Designing a nanobody against ribosomal protein L23

The target is L23, a protein of the bacterial 50S ribosomal subunit. The site considered here combines helix, strand and loop residues, including both ends of the chain shown.

Target sequence: MILLKPIITEKSHQATSRGVFTFAVLPLASKSQIRQEVETLFKVNVLKITTRRAHLTPKKTGSRRLEGTAKVGKYARVQLKAGQTISLFDLKEKA

Starting nanobody: DVQLQASGGGSVQAGGSLRLSCVASQNEMGYMPNGWYRQVPGSQRERVALIWVAFMSAAGSVEGRFTISRDNAKNSIYLQMNNLKPEDSAVYYCRAGPHVIYWGQGTQVTVSS

Folding the sequences together gives this model.
Amino acid sequence: MILLKPIITEKSHQATSRGVFTFAVLPLASKSQIRQEVETLFKVNVLKITTRRAHLTPKKTGSRRLEGTAKVGKYARVQLKAGQTISLFDLKEKA
Amino acid sequence: DVQLQASGGGSVQAGGSLRLSCVASQNEMGYMPNGWYRQVPGSQRERVALIWVAFMSAAGSVEGRFTISRDNAKNSIYLQMNNLKPEDSAVYYCRAGPHVIYWGQGTQVTVSS
Repeated sequence: MILLKPIITEKSHQATSRGVFTFAVLPLASKSQIRQEVETLFKVNVLKITTRRAHLTPKKTGSRRLEGTAKVGKYARVQLKAGQTISLFDLKEKA
Repeated sequence: DVQLQASGGGSVQAGGSLRLSCVASQNEMGYMPNGWYRQVPGSQRERVALIWVAFMSAAGSVEGRFTISRDNAKNSIYLQMNNLKPEDSAVYYCRAGPHVIYWGQGTQVTVSS
């Protein structure tokens, strides 16, 4: 599984109204691997993928400051075919 | 089809704890439980906690009080609810599936002051 988590921030949530869904992915994941997994898992059609490196904020404990300060990660912005969505990003659903 | 069985609800005094469980009848990725939602009459279901692969999160209103976890061997997810407040009273539902959405039957949580 190369999709590590959905990125749900105010900006990324707003982008879902434009058909763009953002994931944290394995740093070595290729665009082809990301497309394949997203299309297979969510049964959608991916039009475009952009990726970027990102520094993930390290978890900080007040009395334990021994590990490295930053993790290097990768984000993928996934553009879907018009009208398609990934419900994992929905915060409210009707019954 | 998949069946989701939610349990663990009940009545508790404010400040108390409850642990909800949700078992899925199948363990394929499309049927894996991935979240807890709650609903009060007259409102939409709102997500309380999400679990995806190793990622876990809780909604801001319950952050620090509610924890989601998973046991893959039992094909189950759990919601540990601590320091319960009357505003947490609701029917709680578990949800499965990344594509086709499956809902468990709700379990009532009632918190009295």

All structures are predictions, and every verdict on binding is computed from their interfaces rather than measured. Numbering runs sequentially along each chain, without an antibody scheme. Each step mutates the working design, meaning the best nanobody so far, and is compared with it.

Q: The starting nanobody has no reliable placement on L23, so its contacts are unknown. What does W52V do in CDR2?

A: It underperforms in silico, and Trp52 stays. The variant cannot be placed reliably either, so contacts offer no explanation.

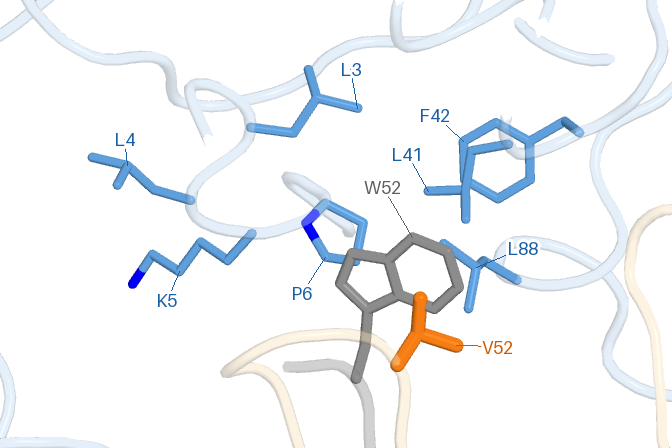
W52V, with the old side chain gray, the new one orange, and target residues including Leu3, Pro6 and Phe42 blue. Here and below, any dashes link polar atoms that lie close in one sampled model; the description keeps to bonds found in a majority of the models.

Q: Val100 in CDR3 also has no assignable contacts. How does V100Y fare?

A: The calculation favors it, and it joins the working design. The nanobody now takes a defined position, with Tyr100 against target Leu88. The larger side chain may help seat CDR3 beside this nonpolar surface.

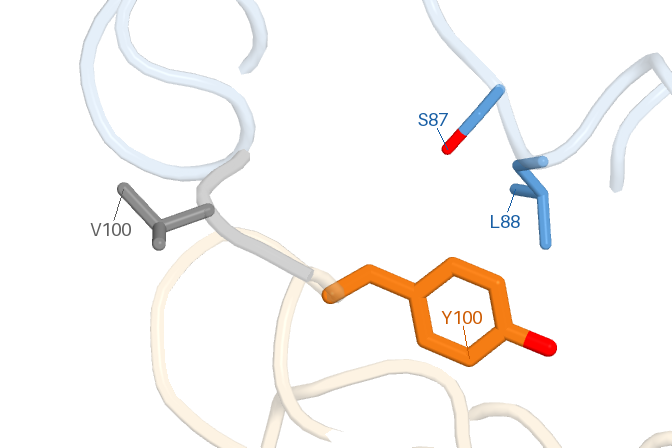
V100Y near target Ser87 and Leu88, with the old binder laid onto the new pose.

Q: What if Y100S replaces that ring on target Leu88 with serine?

A: Affinity is expected to fall sharply, so Tyr100 remains. No convincing complex forms, suggesting that serine is too small or too polar here.

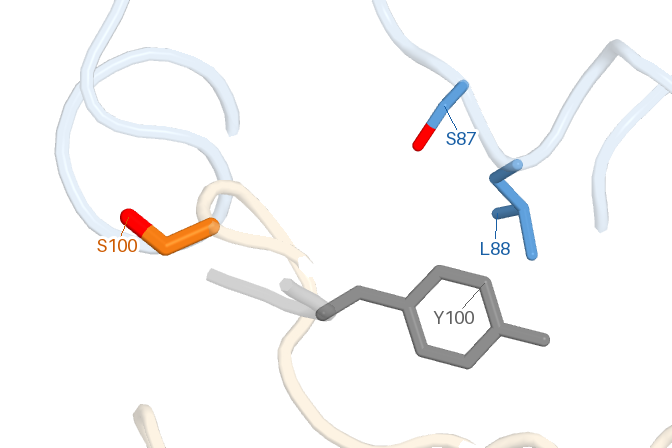
Y100S, overlaid on the earlier pose, near target Ser87 and Leu88.

Q: Val53 in CDR2 rests against target Met1. What comes of V53R?

A: It outperforms the working design in silico and is carried forward. Arg53 still touches Met1 and adds a hydrogen bond to the backbone of target Leu3. That bond may outweigh the lost contact between binder Leu50 and target Pro6.

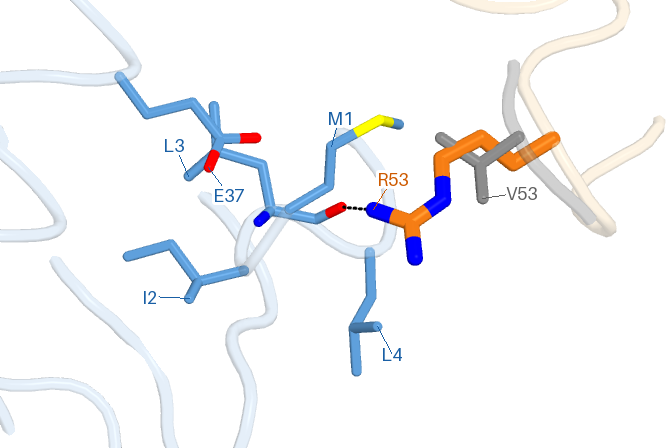
V53R beside target Met1, Leu3 and Glu37.

Q: Binder Trp52 now lies among target Leu3, Lys5, Pro6, Phe23, Phe42 and Leu88. What is the effect of W52R?

A: The calculation strongly disfavors it, and it is dropped. The nanobody loses its defined position, probably because a flexible, charged side chain cannot replace a broad ring in such hydrophobic surroundings.

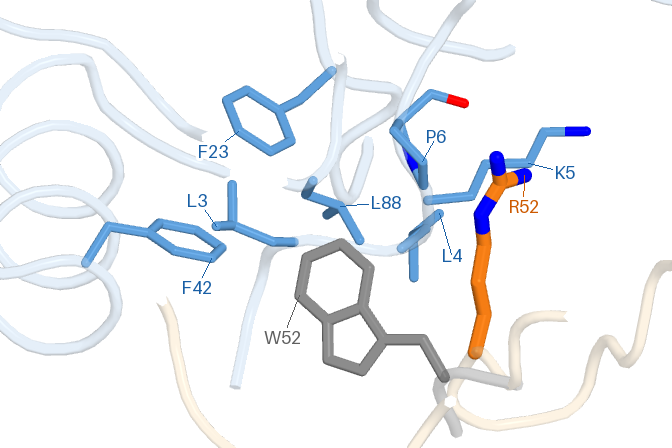
W52R, overlaid on the earlier pose, among target residues including Pro6, Phe23 and Phe42.

Q: His99 in CDR3 hydrogen-bonds to the backbone of target Thr40 and Leu41, and touches Leu41, Phe42 and Lys43. How does H99F compare?

A: Predicted affinity is about the same, and His99 is retained. Phenylalanine lies against Phe42 and Lys43 but cannot make those bonds, and CDR1 loses contacts with target Met1, Leu41 and Phe42. New hydrogen bonds to the target backbone may compensate, from binder Tyr37 and Arg47 to Asp90 and from binder Arg95 to Ser87.

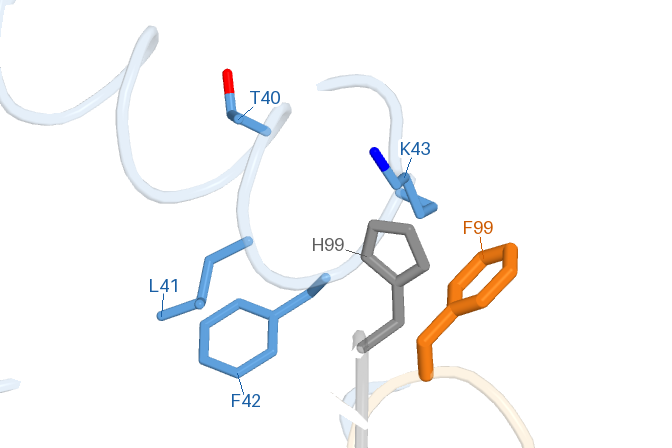
H99F beside target Thr40, Leu41, Phe42 and Lys43.

Q: Binder Tyr100 leans on target Leu88. What happens with Y100I?

A: The two designs are roughly level in silico, so tyrosine stays. Ile100 has no steady target contact, and the same CDR1 contacts disappear. In possible compensation, binder Trp52 reaches target Leu4, while binder Tyr37 and Arg95 bond to the backbone of target Asp90 and Ser87, respectively.

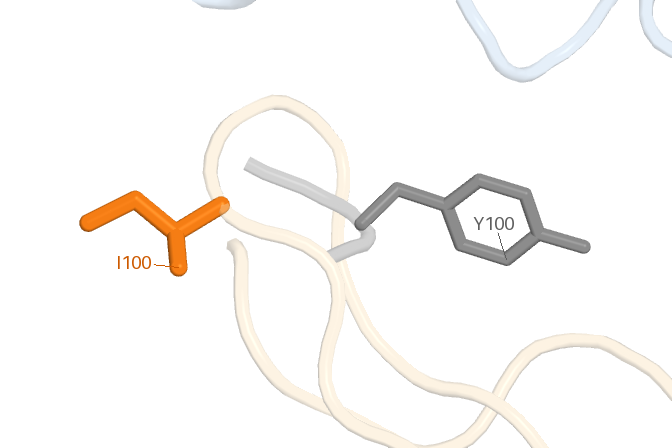
Y100I, with the old binder laid onto the new pose and no target residue close enough to draw.

Q: And if Y100L puts leucine in place of the tyrosine on target Leu88?

A: The calculation has no clear preference, leaving the working design unchanged. Leu100 also lacks a steady contact, and CDR1 packing is traded for the hydrogen bonds seen with H99F. Touching Leu88 from this position appears dispensable if the interface can adjust.

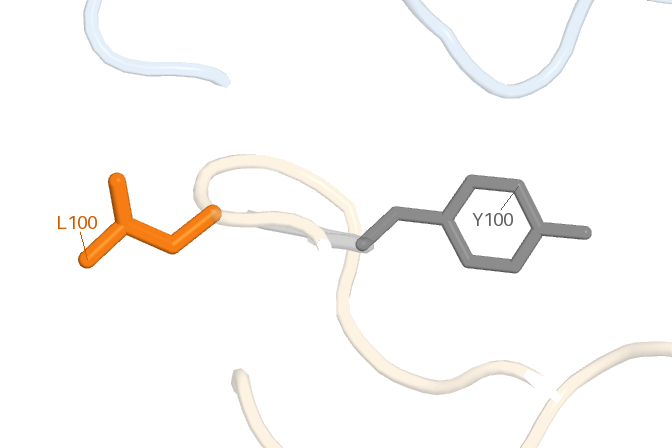
Y100L, with the old binder laid onto the new pose and no target residue within drawing range.

Q: Arg95 in CDR3 forms a hydrogen bond with target Ser87 and a salt bridge with target Glu93. What does R95Y do?

A: It is expected to reduce affinity greatly and is discarded. The model finds no dependable arrangement, plausibly because neutral tyrosine cannot pair with the glutamate's negative charge.

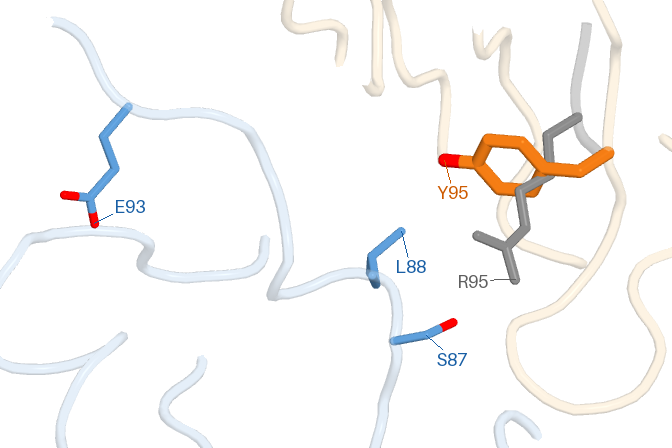
R95Y near target Ser87, Leu88 and Glu93.

Q: Binder Arg53 touches target Met1 and bonds to the backbone of target Leu3. How does R53P fare?

A: It underperforms badly in silico, so Arg53 stays. The placement becomes uncertain. Proline lacks a backbone NH and restricts the chain's shape, and either could spoil the fit of CDR2 against Leu3.

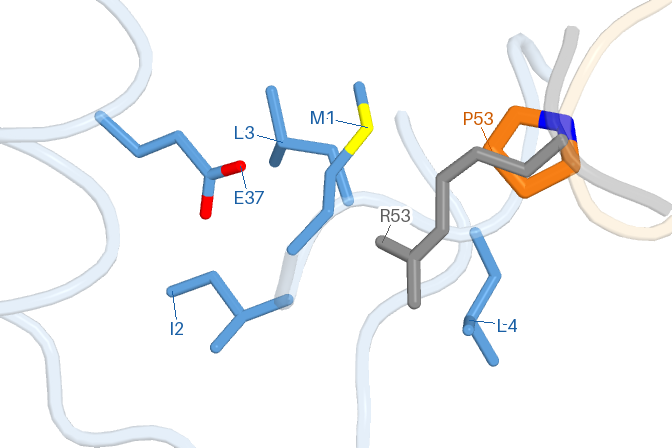
R53P beside target Met1, Leu3 and Glu37.

Q: Y100F removes the hydroxyl from the binder ring that meets target Leu88. What follows?

A: The mutation is disfavored by the calculation and set aside. Phe100 touches target Ser87 and Leu88, but hydrogen bonds from binder Arg95 to target Ser87 and binder His99 to target Thr40 vanish, as does binder Pro33's contact with target Phe42. Since isoleucine and leucine manage without a hydroxyl, the cost may come from how this ring shifts its neighbors.

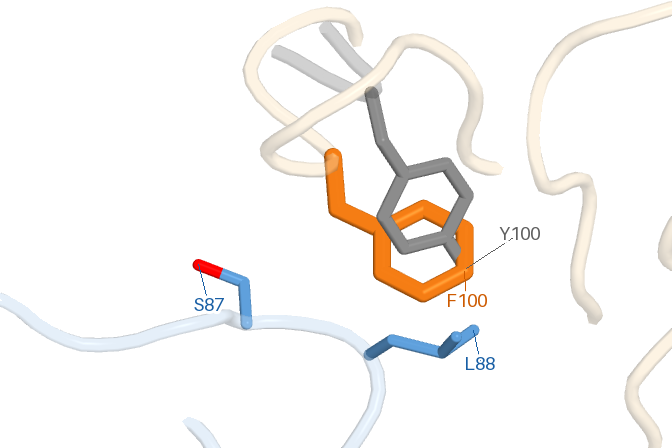
Y100F beside target Ser87 and Leu88.

Q: Met32 in CDR1 sits against target Leu41. What comes of M32Y?

A: It is expected to enhance affinity greatly and enters the working design. Tyr32 keeps the Leu41 contact, and binder Trp52 now reaches that leucine too, although binder His99 leaves target Phe42. A rigid ring may organize the packing around Leu41 better than flexible methionine.

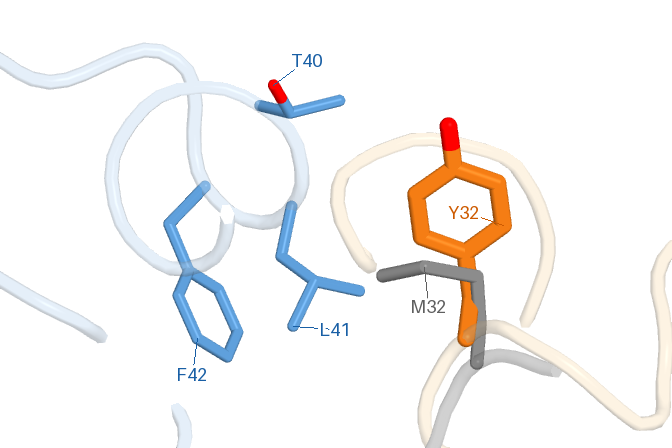
M32Y beside target Thr40, Leu41 and Phe42.

Q: With binder Tyr32 on target Leu41, how does Y32G compare?

A: The calculation heavily disfavors it, and Tyr32 is kept. Glycine only grazes Leu41, and binder Tyr31 loses its contact there as well, which suggests that this patch needs a substantial side chain.

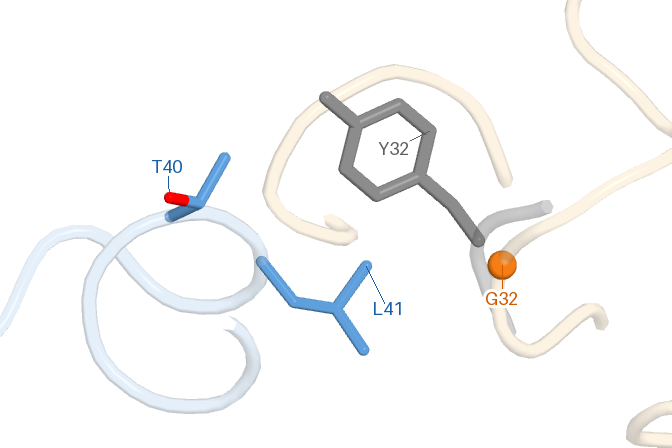
Y32G near target Thr40 and Leu41.

Q: Besides its contacts with target Met1 and Leu3, binder Arg53 now has a salt bridge to target Glu37. What does R53W do?

A: Predicted affinity drops steeply, so arginine remains. Trp53 touches target Met1 and Leu4 and preserves the Leu3 backbone bond, but the salt bridge is gone. Extra nonpolar contact apparently cannot replace a slender, positive side chain here.

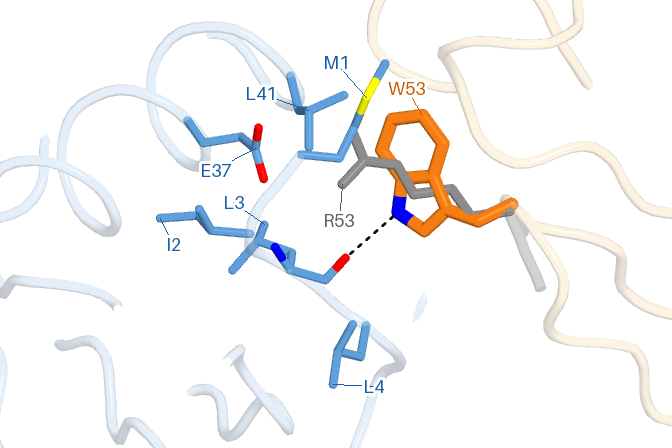
R53W among target residues including Met1, Leu3, Leu4 and Glu37.

Q: Binder His99 bonds to the backbone of target Thr40 and Leu41 and touches target Lys43. What about H99N?

A: It underperforms by a wide margin in silico and is not kept. Asn99 pairs backbone to backbone with target Leu41, bonds to the backbone of target Phe42, Thr85 and Ser87, and touches Phe42. Binder Pro98 and Tyr100 gain contacts with target Lys43 and Ser87, while binder Arg95 loses its Ser87 bond. CDR3 may be drawn into a poorer arrangement, though the contacts do not explain so large a decline.

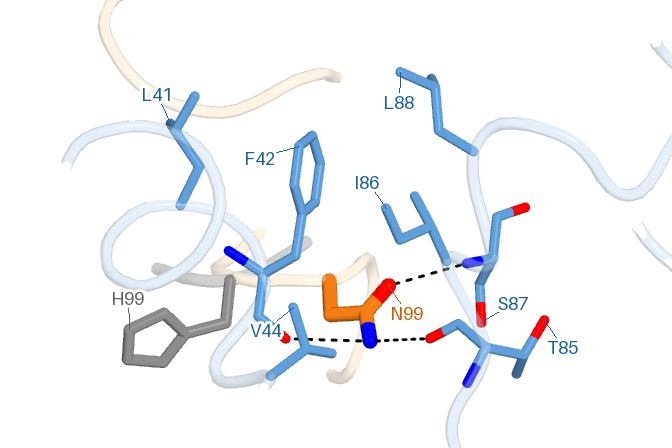
H99N among target residues including Leu41, Phe42, Thr85 and Ser87.

Q: Leu50 in CDR2 presses on target Leu88. What is the effect of L50P?

A: A large reduction in affinity is expected, and Leu50 stays. No trustworthy placement emerges. Proline probably both removes the hydrophobic contact and distorts the strand leading to binder Trp52.

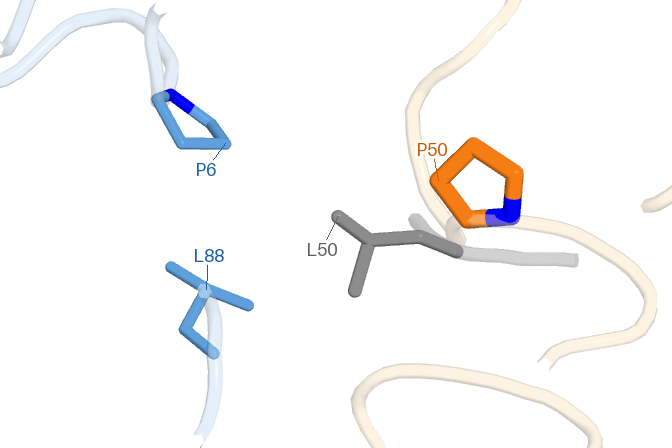
L50P, overlaid on the earlier pose, near target Pro6 and Leu88.

Q: Binder Tyr100 still meets target Leu88. How does Y100G fare?

A: It is strongly disfavored by the calculation and dropped. Gly100 only brushes target Ser87. Binder Tyr31 leaves target Met1, and binder Arg95 and His99 lose their bonds to target Ser87 and Thr40, respectively. Glycine may make CDR3 too flexible to hold its neighbors in place.

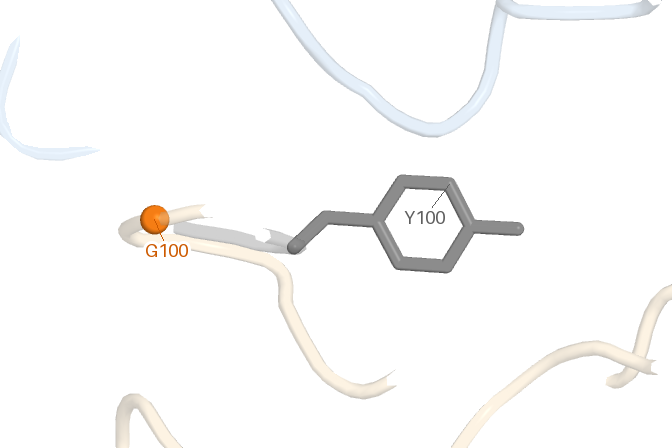
Y100G, with the old binder laid onto the new pose and no target residue near enough to show.

The best design overall is M32Y+V53R+V100Y, which far outperforms the starting nanobody in silico and has a confidently predicted interface.

Final nanobody: DVQLQASGGGSVQAGGSLRLSCVASQNEMGYYPNGWYRQVPGSQRERVALIWRAFMSAAGSVEGRFTISRDNAKNSIYLQMNNLKPEDSAVYYCRAGPHYIYWGQGTQVTVSS

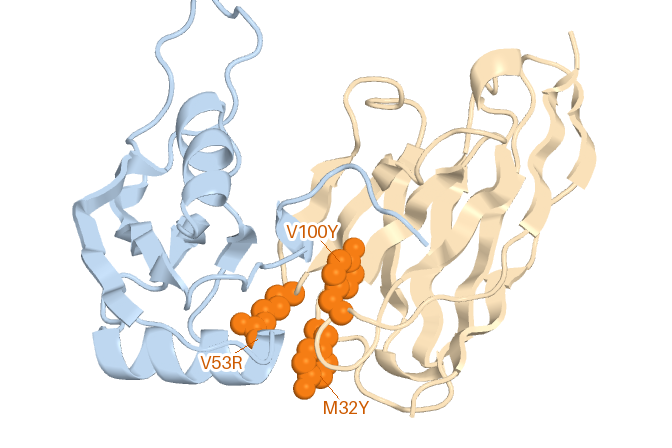
The final complex, with the target pale blue, the binder pale orange and the mutated side chains as orange spheres.

Against L23, the predictions favor a hydrophobic center built on binder Trp52, which lies among target Leu3, Pro6, Phe23, Phe42 and their neighbors. Around it they favor a tyrosine at binder position 32 against target Leu41 and a leucine at 50 against target Leu88. Position 100 suits tyrosine, with leucine and isoleucine comparable when tried alongside Met32. Size alone is not enough there, since phenylalanine does worse.

The favored polar contacts pair binder Arg53 with target Glu37 and binder Arg95 with target Glu93, while binder His99 bonds to the target backbone. Phenylalanine at 99 is tolerated, also alongside Met32. Framework residues Tyr37, Gln44, Arg45, Arg47 and Trp103 meet the target's C-terminal stretch, although no step tests them.

The calculations argue against proline at binder positions 50 and 53, glycine at 32, small side chains at 100, asparagine at 99, valine or arginine at 52, and trading either salt-bridging arginine for an aromatic ring.